# A minibinder against a Nocardia Clp R domain-containing protein

This site on a Clp R domain-containing protein from Nocardia poses a problem of mixed chemistry. Aromatic and aliphatic side chains lie beside helical glycines, accessible backbone groups and charged residues. A binder has to cover the nonpolar surface while compensating any polar group that it takes away from water.

Target sequence: MTQPDAALTLTPRTNWVFGYAQAVARERGHDYIGPEHLQLAILDNPDAVPVHVLGSLGGEPREIAETLRSAMRSDAYEPAANRNRIVGAAGDLARRFGHDYIGVEHLQLALLRNRECLAIRELAGAGVCLDEFEAALTEQMRS

Starting minibinder, 87 residues: SDEKLEELEKELLKELEKSKKKLEKILKEKGFKNVKITPAYTYVREDGRLVPRGGLSIESTDLDDIQDIINIMVKNDIPISRSEDSQ

Here is the predicted structure of the unmutated complex.
């Protein structure tokens, strides 16, 4: 039985998220992109599926993004190392859905797997029910 | 004007080609294989003017390589592609 080895590609919106996250990292003197940079980039993209889903659940992406920006400036923030393999986890999720691409929704699901990182703690702290967010994202991806 | 925009576009493409060569050198030194690097740009409106903006897009069969390469690009100020025509 032949297993497909086709490379997964980042969608244009996913590429945009990484480019935005690069600007966030550069501004802060970080030499890597981690969960916080990606989550901020997603929240600042009003057309992204996760932002639409978040809004439908009563979340306020702009306010959450501002809180995350503030948290990233605090002395208590210890930037995550490259060890969060977010792209790899997003790719695994994409393959499980039968997708040959990595979209922003896959990135958001991958981020939600690490509920202890600052990015996801800030979502929860803002009142986002993480289980509902994950379920709603999963439901969007079935269509 | 169209001539000014064409000149900006030409300069951007030169910058992206230099960035691509810089990244290829780093990736070769670090032993990355099977990486496709594609320059891409789009037009954005800045201060009422249409301006080309671009970066490099990365493809690889190893997804952990993509994340490592992106971090290399951040460390070395190599622009990552941003596109306004997302789906």
């Amino acid at each position: 039985m032949t297993q497909p080895d086709a490379a997964l590609t980042l969608t244009p919106r996913t590429n945009w998220v990484f480019g935005y996250a690069q600007a966030v990292a550069r501004e802060r003197g970080h030499d890597y992109i981690g969960p916080e940079h990606l989550q901020l980039a997603i929240l600042d993209n009003p057309d992204a599926v996760p932002v639409h889903v978040l809004g439908s659940l009563g979340g306020e992406p702009r306010e959450i993004a501002e809180t995350l920006r503030s948290a990233m400036r605090s002395d208590a923030y210890e930037p995550a190392a490259n060890r969060n393999r977010i792209v790899g986890a997003a790719g695994d999720l994409a393959r499980r859905f039968g997708h040959d691409y990595i979209g922003v929704e896959h990135l958001q699901l991958a981020l939600l797997r690490n509920r202890e990182c600052l990015a996801i703690r800030e979502l929860a702290g803002a009142g986002v029910c993480l289980d509902e967010f994950e379920a709603a994202l999963t439901e969007q991806m079935r269509s | 004007s169209d001539e000014k925009l064409e000149e900006l576009e030409k300069e951007l493409l030169k910058e992206l080609e230099k960035s691509k060569k810089k990244l290829e050198k780093i990736l070769k030194e670090k032993g990355f294989k099977n990486v496709k690097i594609t320059p891409a740009y789009t037009y954005v409106r800045e201060d009422g003017r249409l301006v080309p903006r671009g970066g490099l897009s990365i493809e690889s069969t190893d997804l952990d390589d993509i994340q490592d390469i992106i971090n290399i690009m951040v460390k070395n100020d190599i622009p990552i592609s941003r596109s306004e025509d997302s789906q």

All structures and binding effects here are computational predictions, which only experiments could confirm.

The binder meets the target through its second helix and the loop that follows. Each mutant carries one swap in the binder and is compared with the baseline, meaning the best design up to that point.

## The start of the second helix

Owing to Gln67Glu, the complex is predicted to strengthen. In the binder's second helix, Gln67 rests against target Arg85 and Val87 and hydrogen-bonds to the backbone of target Asn84, Ile86 and Val87. Glutamate gives up the Asn84 bond, keeps the other contacts and adds packing against Ile86. A carboxylate accepts hydrogen bonds well from backbone NH groups and may also benefit from the nearby Arg85, although no salt bridge appears. Glu67 enters the baseline.

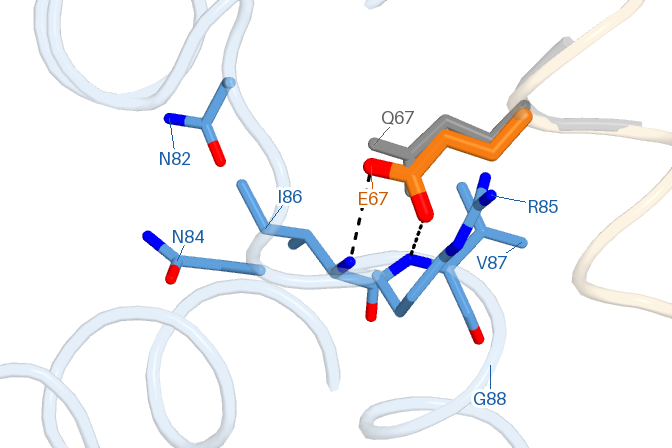
Gln67Glu, with the old side chain in gray, the new one in orange and target residues, including Asn84, Arg85, Ile86 and Val87, in blue. These views use one predicted model apiece and draw its polar contacts as dashes; the discussion ignores those that don't recur across predictions.

For the Asp64Asn mutant, predicted affinity stays level with the baseline. Both the acid and the amide lie against target Arg85 from this helical position, while binder Leu63 loses its contact with target Gly88. The charge seems dispensable, perhaps because the salt bridge to Arg85 comes from binder Asp68. The baseline keeps Asp64.

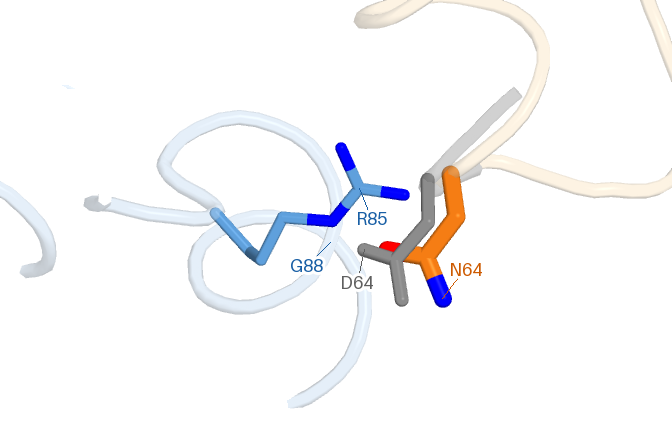
Asp64Asn beside target Arg85 and Gly88.

Ser60Leu probably makes a far worse binder, according to the prediction. In the loop before the helix, serine only grazes target Ala7, and leucine does no more than graze Ala7 and Leu8. Further along, binder Leu63 loses target Val87 and binder Asp64 loses target Arg85. The bulkier side chain may disturb how the helix sits while gaining little itself. Ser60 stays.

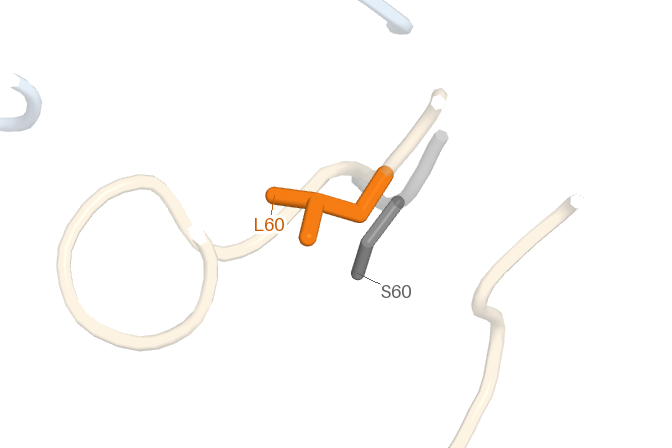
Ser60Leu, with no target residue near enough to be drawn.

## The second helix and the C-terminal loop

With Glu84His, the modelled complex holds about as well as before. Glu84, in the binder's C-terminal loop, leans on target Pro12. Histidine keeps that contact and adds a hydrogen bond to target Asn15. Surface hydrogen bonds often just replace bonds to water, which may be why this one brings no clear gain. The swap is not kept.

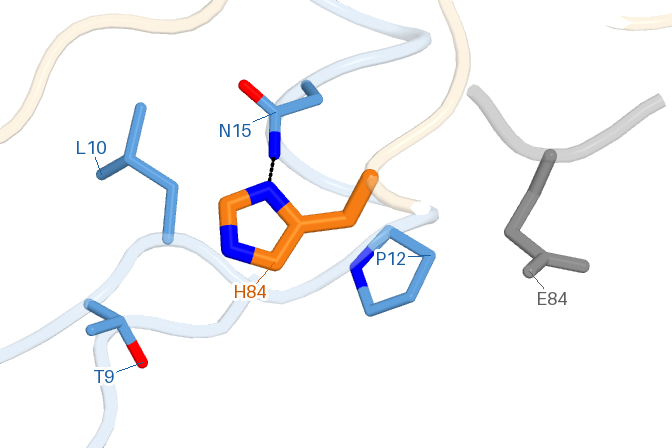
Glu84His near target Pro12 and Asn15, with the old binder laid onto the new pose.

For the Glu67Gly mutant, computed affinity falls far below the baseline. Removing the side chain erases its hydrogen bonds to the backbone of target Ile86 and Val87, leaving only glancing contact with target Asn84 and Val87. Binder Leu63 also parts from target Val87 and Gly88, and binder Asp64 from target Arg85. The side chain at 67 appears to help seat this whole stretch, and glycine's low helix propensity may add to the cost. Glu67 remains.

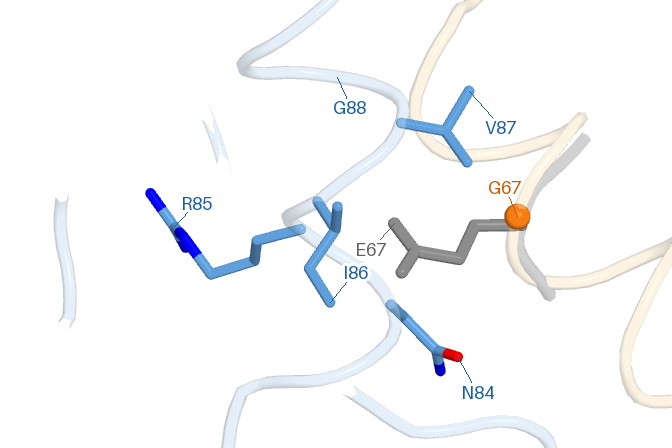
Glu67Gly against the target segment from Asn84 to Gly88.

Glu84Asp is probably a neutral change for predicted binding. The shorter acid still reaches target Pro12, so the exact length of this loop side chain seems to matter little. The baseline is unchanged.

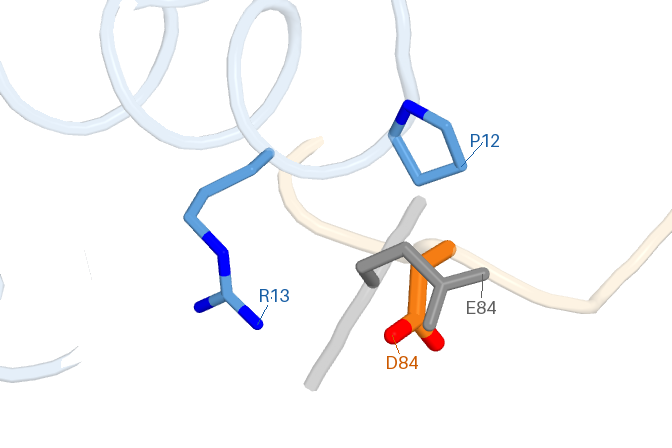
Glu84Asp beside target Pro12 and Arg13.

After Ser86Leu, the complex is expected to be about as strong as before. This position is next to last in the binder, and neither residue holds a lasting contact with the target, so the added nonpolar surface has no evident partner. Binder Asn71 loses its hydrogen bond to the backbone of target Ile33, at no apparent cost. Ser86 is retained.

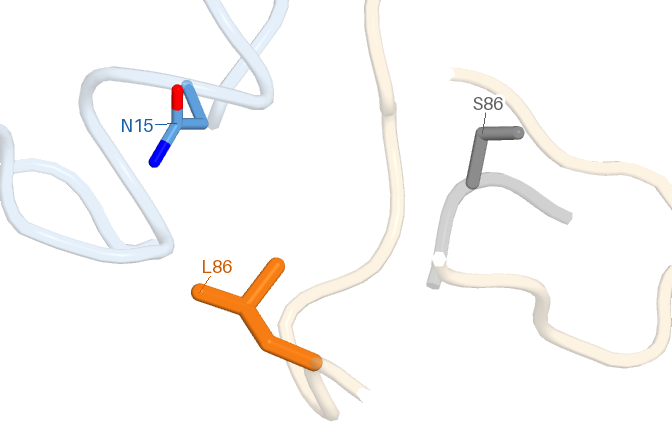
Ser86Leu with target Asn15, the old binder superimposed on the new pose.

For the Glu84Pro mutant, modelled affinity stays close to the baseline. Proline sits against target Trp16 in place of Pro12, and binder Asp64 gains a backbone hydrogen bond to target Arg85. The loop apparently accepts a rigid, uncharged residue here without profiting from it, and the swap is set aside.

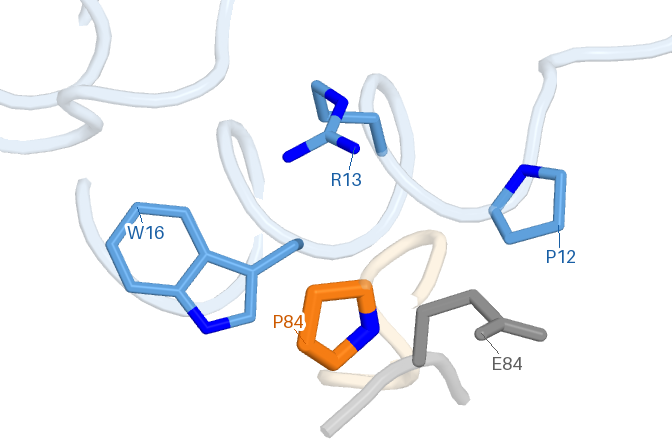
Glu84Pro among target Pro12, Arg13 and Trp16.

The prediction marks Glu84Ala as probably neutral. Alanine only brushes target Pro12, and binder Leu63 loses its contact with target Gly88. Since most of the side chain can go without a clear penalty, glutamate's packing against Pro12 likely contributes little. Glu84 stays.

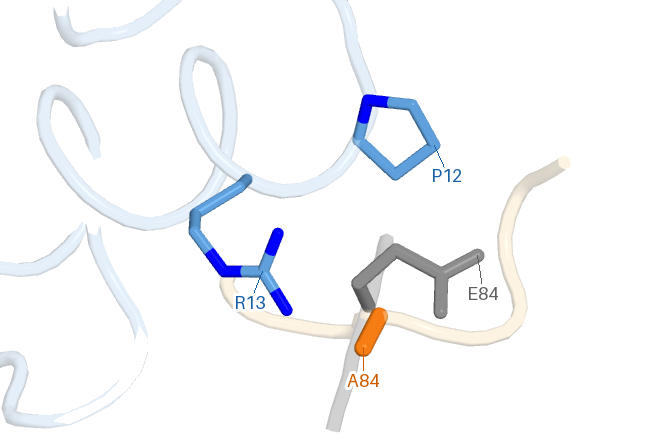
Glu84Ala next to target Pro12 and Arg13.

Owing to Ser81Asn, the computed complex strengthens. In the binder's C-terminal loop, serine makes marginal contact with target Asn15, and asparagine makes equally faint contact with Asn15 and Trp16. These contacts hardly explain the gain. Binder Glu84 now also lies against target Arg13, so asparagine may favor a loop shape that fits the target better. Asn81 joins Glu67 in the baseline.

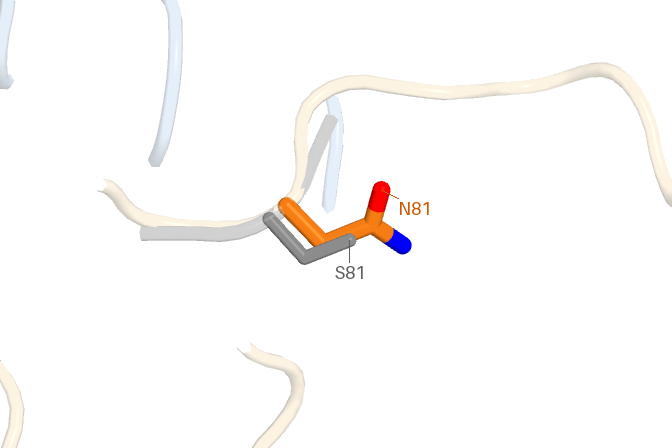
Ser81Asn, with no target residue within drawing distance.

For the Ile78Asn mutant, predicted affinity falls relative to the baseline. This loop residue hydrogen-bonds to target Gln22 through its own backbone both before and after the swap, so target contacts do not account for the loss. One possibility is that isoleucine supports the loop through nonpolar packing within the binder, which a polar amide would do poorly. Ile78 is kept.

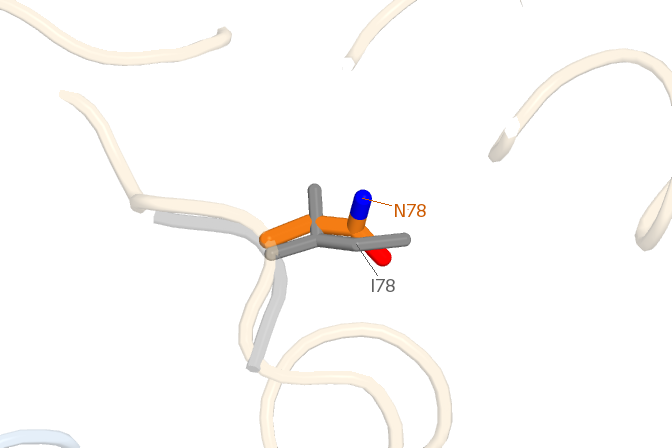
Ile78Asn, with no target residue close enough to appear.

## The helix face toward target Phe18

Ile70Phe is predicted to give what is probably a better binder. In the baseline, Ile70 projects from the second helix onto target Phe18. Phenylalanine keeps that contact and also reaches target Leu10, while binder Arg82 gains a backbone hydrogen bond to target Trp16. The larger ring plausibly covers this hydrophobic patch more fully. Phe70 is carried forward with Glu67 and Asn81.

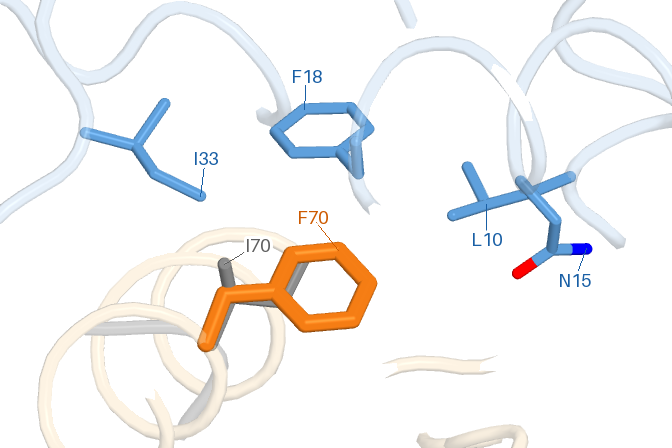
Ile70Phe among target Leu10, Asn15, Phe18 and Ile33.

Owing to Phe70Asn, the modelled complex weakens. Asparagine loses target Leu10 and scarcely reaches target Phe18. Taken together, the three residues seen at position 70 suggest that this patch rewards nonpolar bulk, which a short amide cannot supply. Phe70 stays.

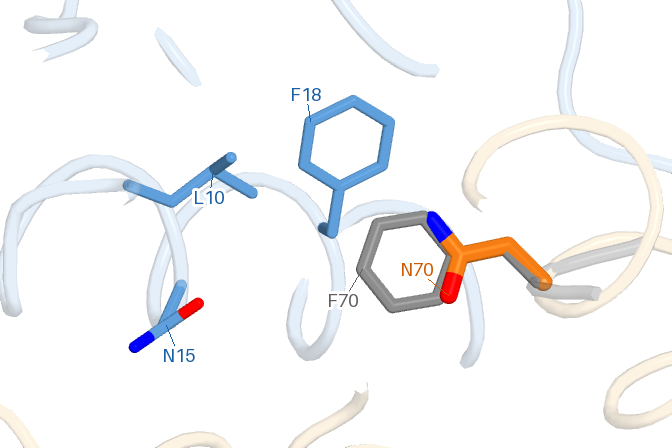
Phe70Asn facing target Leu10, Asn15 and Phe18.

For the Glu67Phe mutant, expected affinity stays level with the baseline. The ring cannot make glutamate's hydrogen bonds, and it instead nestles among target Phe18, Ile33, Gly34, Leu38, Asn84 and Ile86. Binder Glu59, Ile66 and Asn71 gain contacts with target Thr9, Val87 and Ile33, respectively, while binder Leu63, Asn71 and Lys75 lose theirs with target Gly88, Tyr32 and Asp31. Broader packing seems to make up for the missing polar bonds, whereas glycine offers nothing in exchange. The baseline retains Glu67.

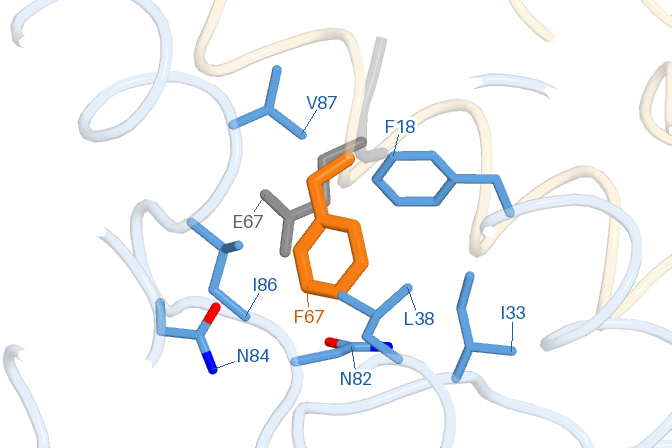
Glu67Phe with target residues including Phe18, Ile33, Leu38, Asn84 and Ile86.

## The two ends of the interface

Glu84Arg is probably neutral for computed binding. In the current baseline, binder Glu84 touches target Pro12, Arg13 and Trp16, forms a salt bridge with Arg13 and hydrogen-bonds to target Asn45. Arginine keeps the Trp16 and Asn45 contacts and pairs with target Asp47, but brings its positive charge close to Arg13. Binder Arg82 also loses its backbone hydrogen bond to Trp16. With target charges of both signs nearby, the gains and losses may cancel. The swap is not adopted.

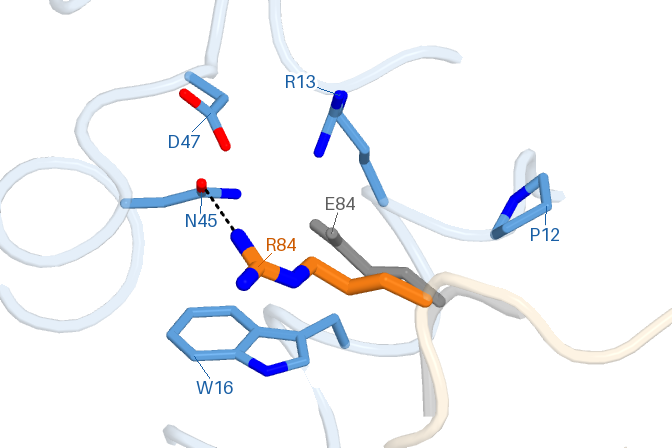
Glu84Arg among target Pro12, Arg13, Trp16, Asn45 and Asp47.

Owing to Leu63Lys, the complex is predicted to weaken. Near the start of the binder's second helix, leucine fits against target Leu8, Val87, Gly88, Gly91 and Ile102. Lysine loses Leu8 and Ile102, and although it forms a salt bridge with target Asp92, it also approaches the like charge of target Arg95. The ion pair apparently fails to repay the lost hydrophobic packing and the possible repulsion. Leu63 remains.

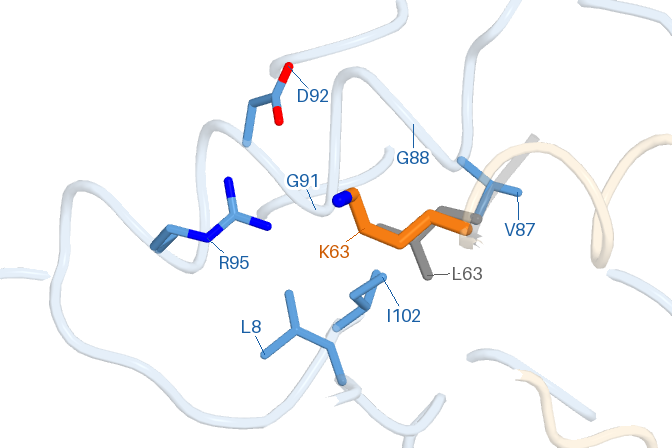
Leu63Lys with target residues including Leu8, Val87, Asp92, Arg95 and Ile102.

For the Thr61Glu mutant, computed affinity is about level with the baseline. Threonine, in the loop leading into the helix, rests on target Ala7, whereas glutamate finds no stable partner. Binder Arg82 loses its backbone hydrogen bond to target Trp16, and binder Glu84 loses target Pro12. These peripheral contacts seem to carry little weight. Thr61 is kept.

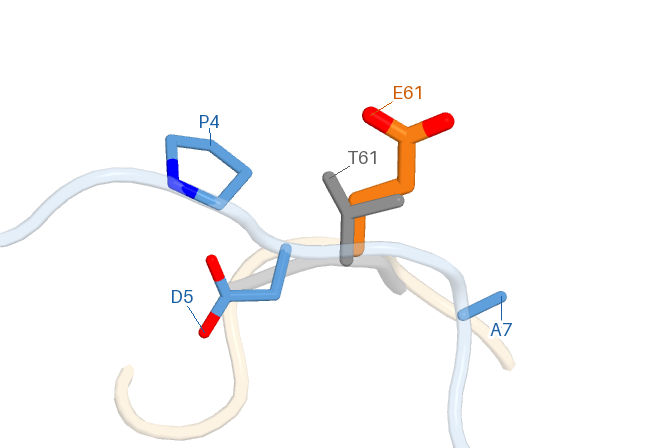
Thr61Glu near target Pro4, Asp5 and Ala7.

## The interface as a whole

The best design combines Gln67Glu, Ile70Phe and Ser81Asn. It is predicted to bind far better than the starting design, and its interface is modelled with confidence.

Final sequence: SDEKLEELEKELLKELEKSKKKLEKILKEKGFKNVKITPAYTYVREDGRLVPRGGLSIESTDLDDIEDIFNIMVKNDIPINRSEDSQ

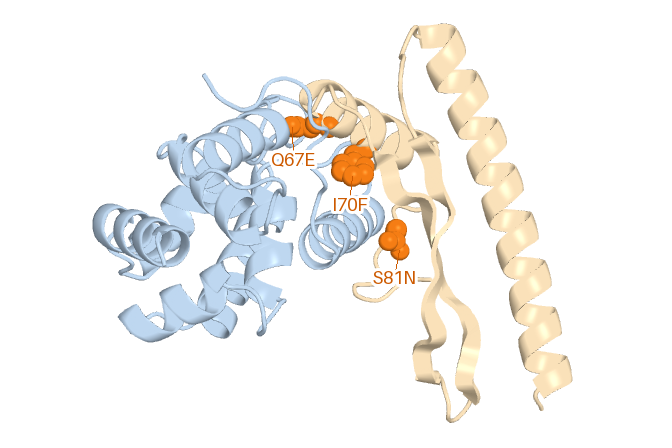
The final complex, with the target in pale blue, the binder in pale orange and the side chains that differ from the start as orange spheres.

The predictions favor a binder anchored by its second helix at positions 63, 67 and 70. Position 63 suits a nonpolar residue such as leucine, reaching target Leu8 and Ile102, and position 70 suits a large hydrophobic one such as phenylalanine, spanning target Leu10 and Phe18. Position 67 needs a side chain that engages the target: glutamate bonded to the backbone of target Ile86 and Val87 and phenylalanine with its broader packing fare about equally.

Around these anchors, the final model has salt bridges from binder Asp68 to target Arg85 and from binder Asp77 to target Arg26, with binder Val74 and Ile80 packed around target Gln22, though no swap tests their importance. In the C-terminal loop, the predictions favor Ile78 and Asn81, possibly for their effect on its shape. Binder position 84 accepts widely varied side chains, and positions 61, 64 and 86 each tolerate the one swap tried. The changes to avoid, on these predictions, are lysine at 63, asparagine at 70 or 78, and above all leucine at 60 or glycine at 67.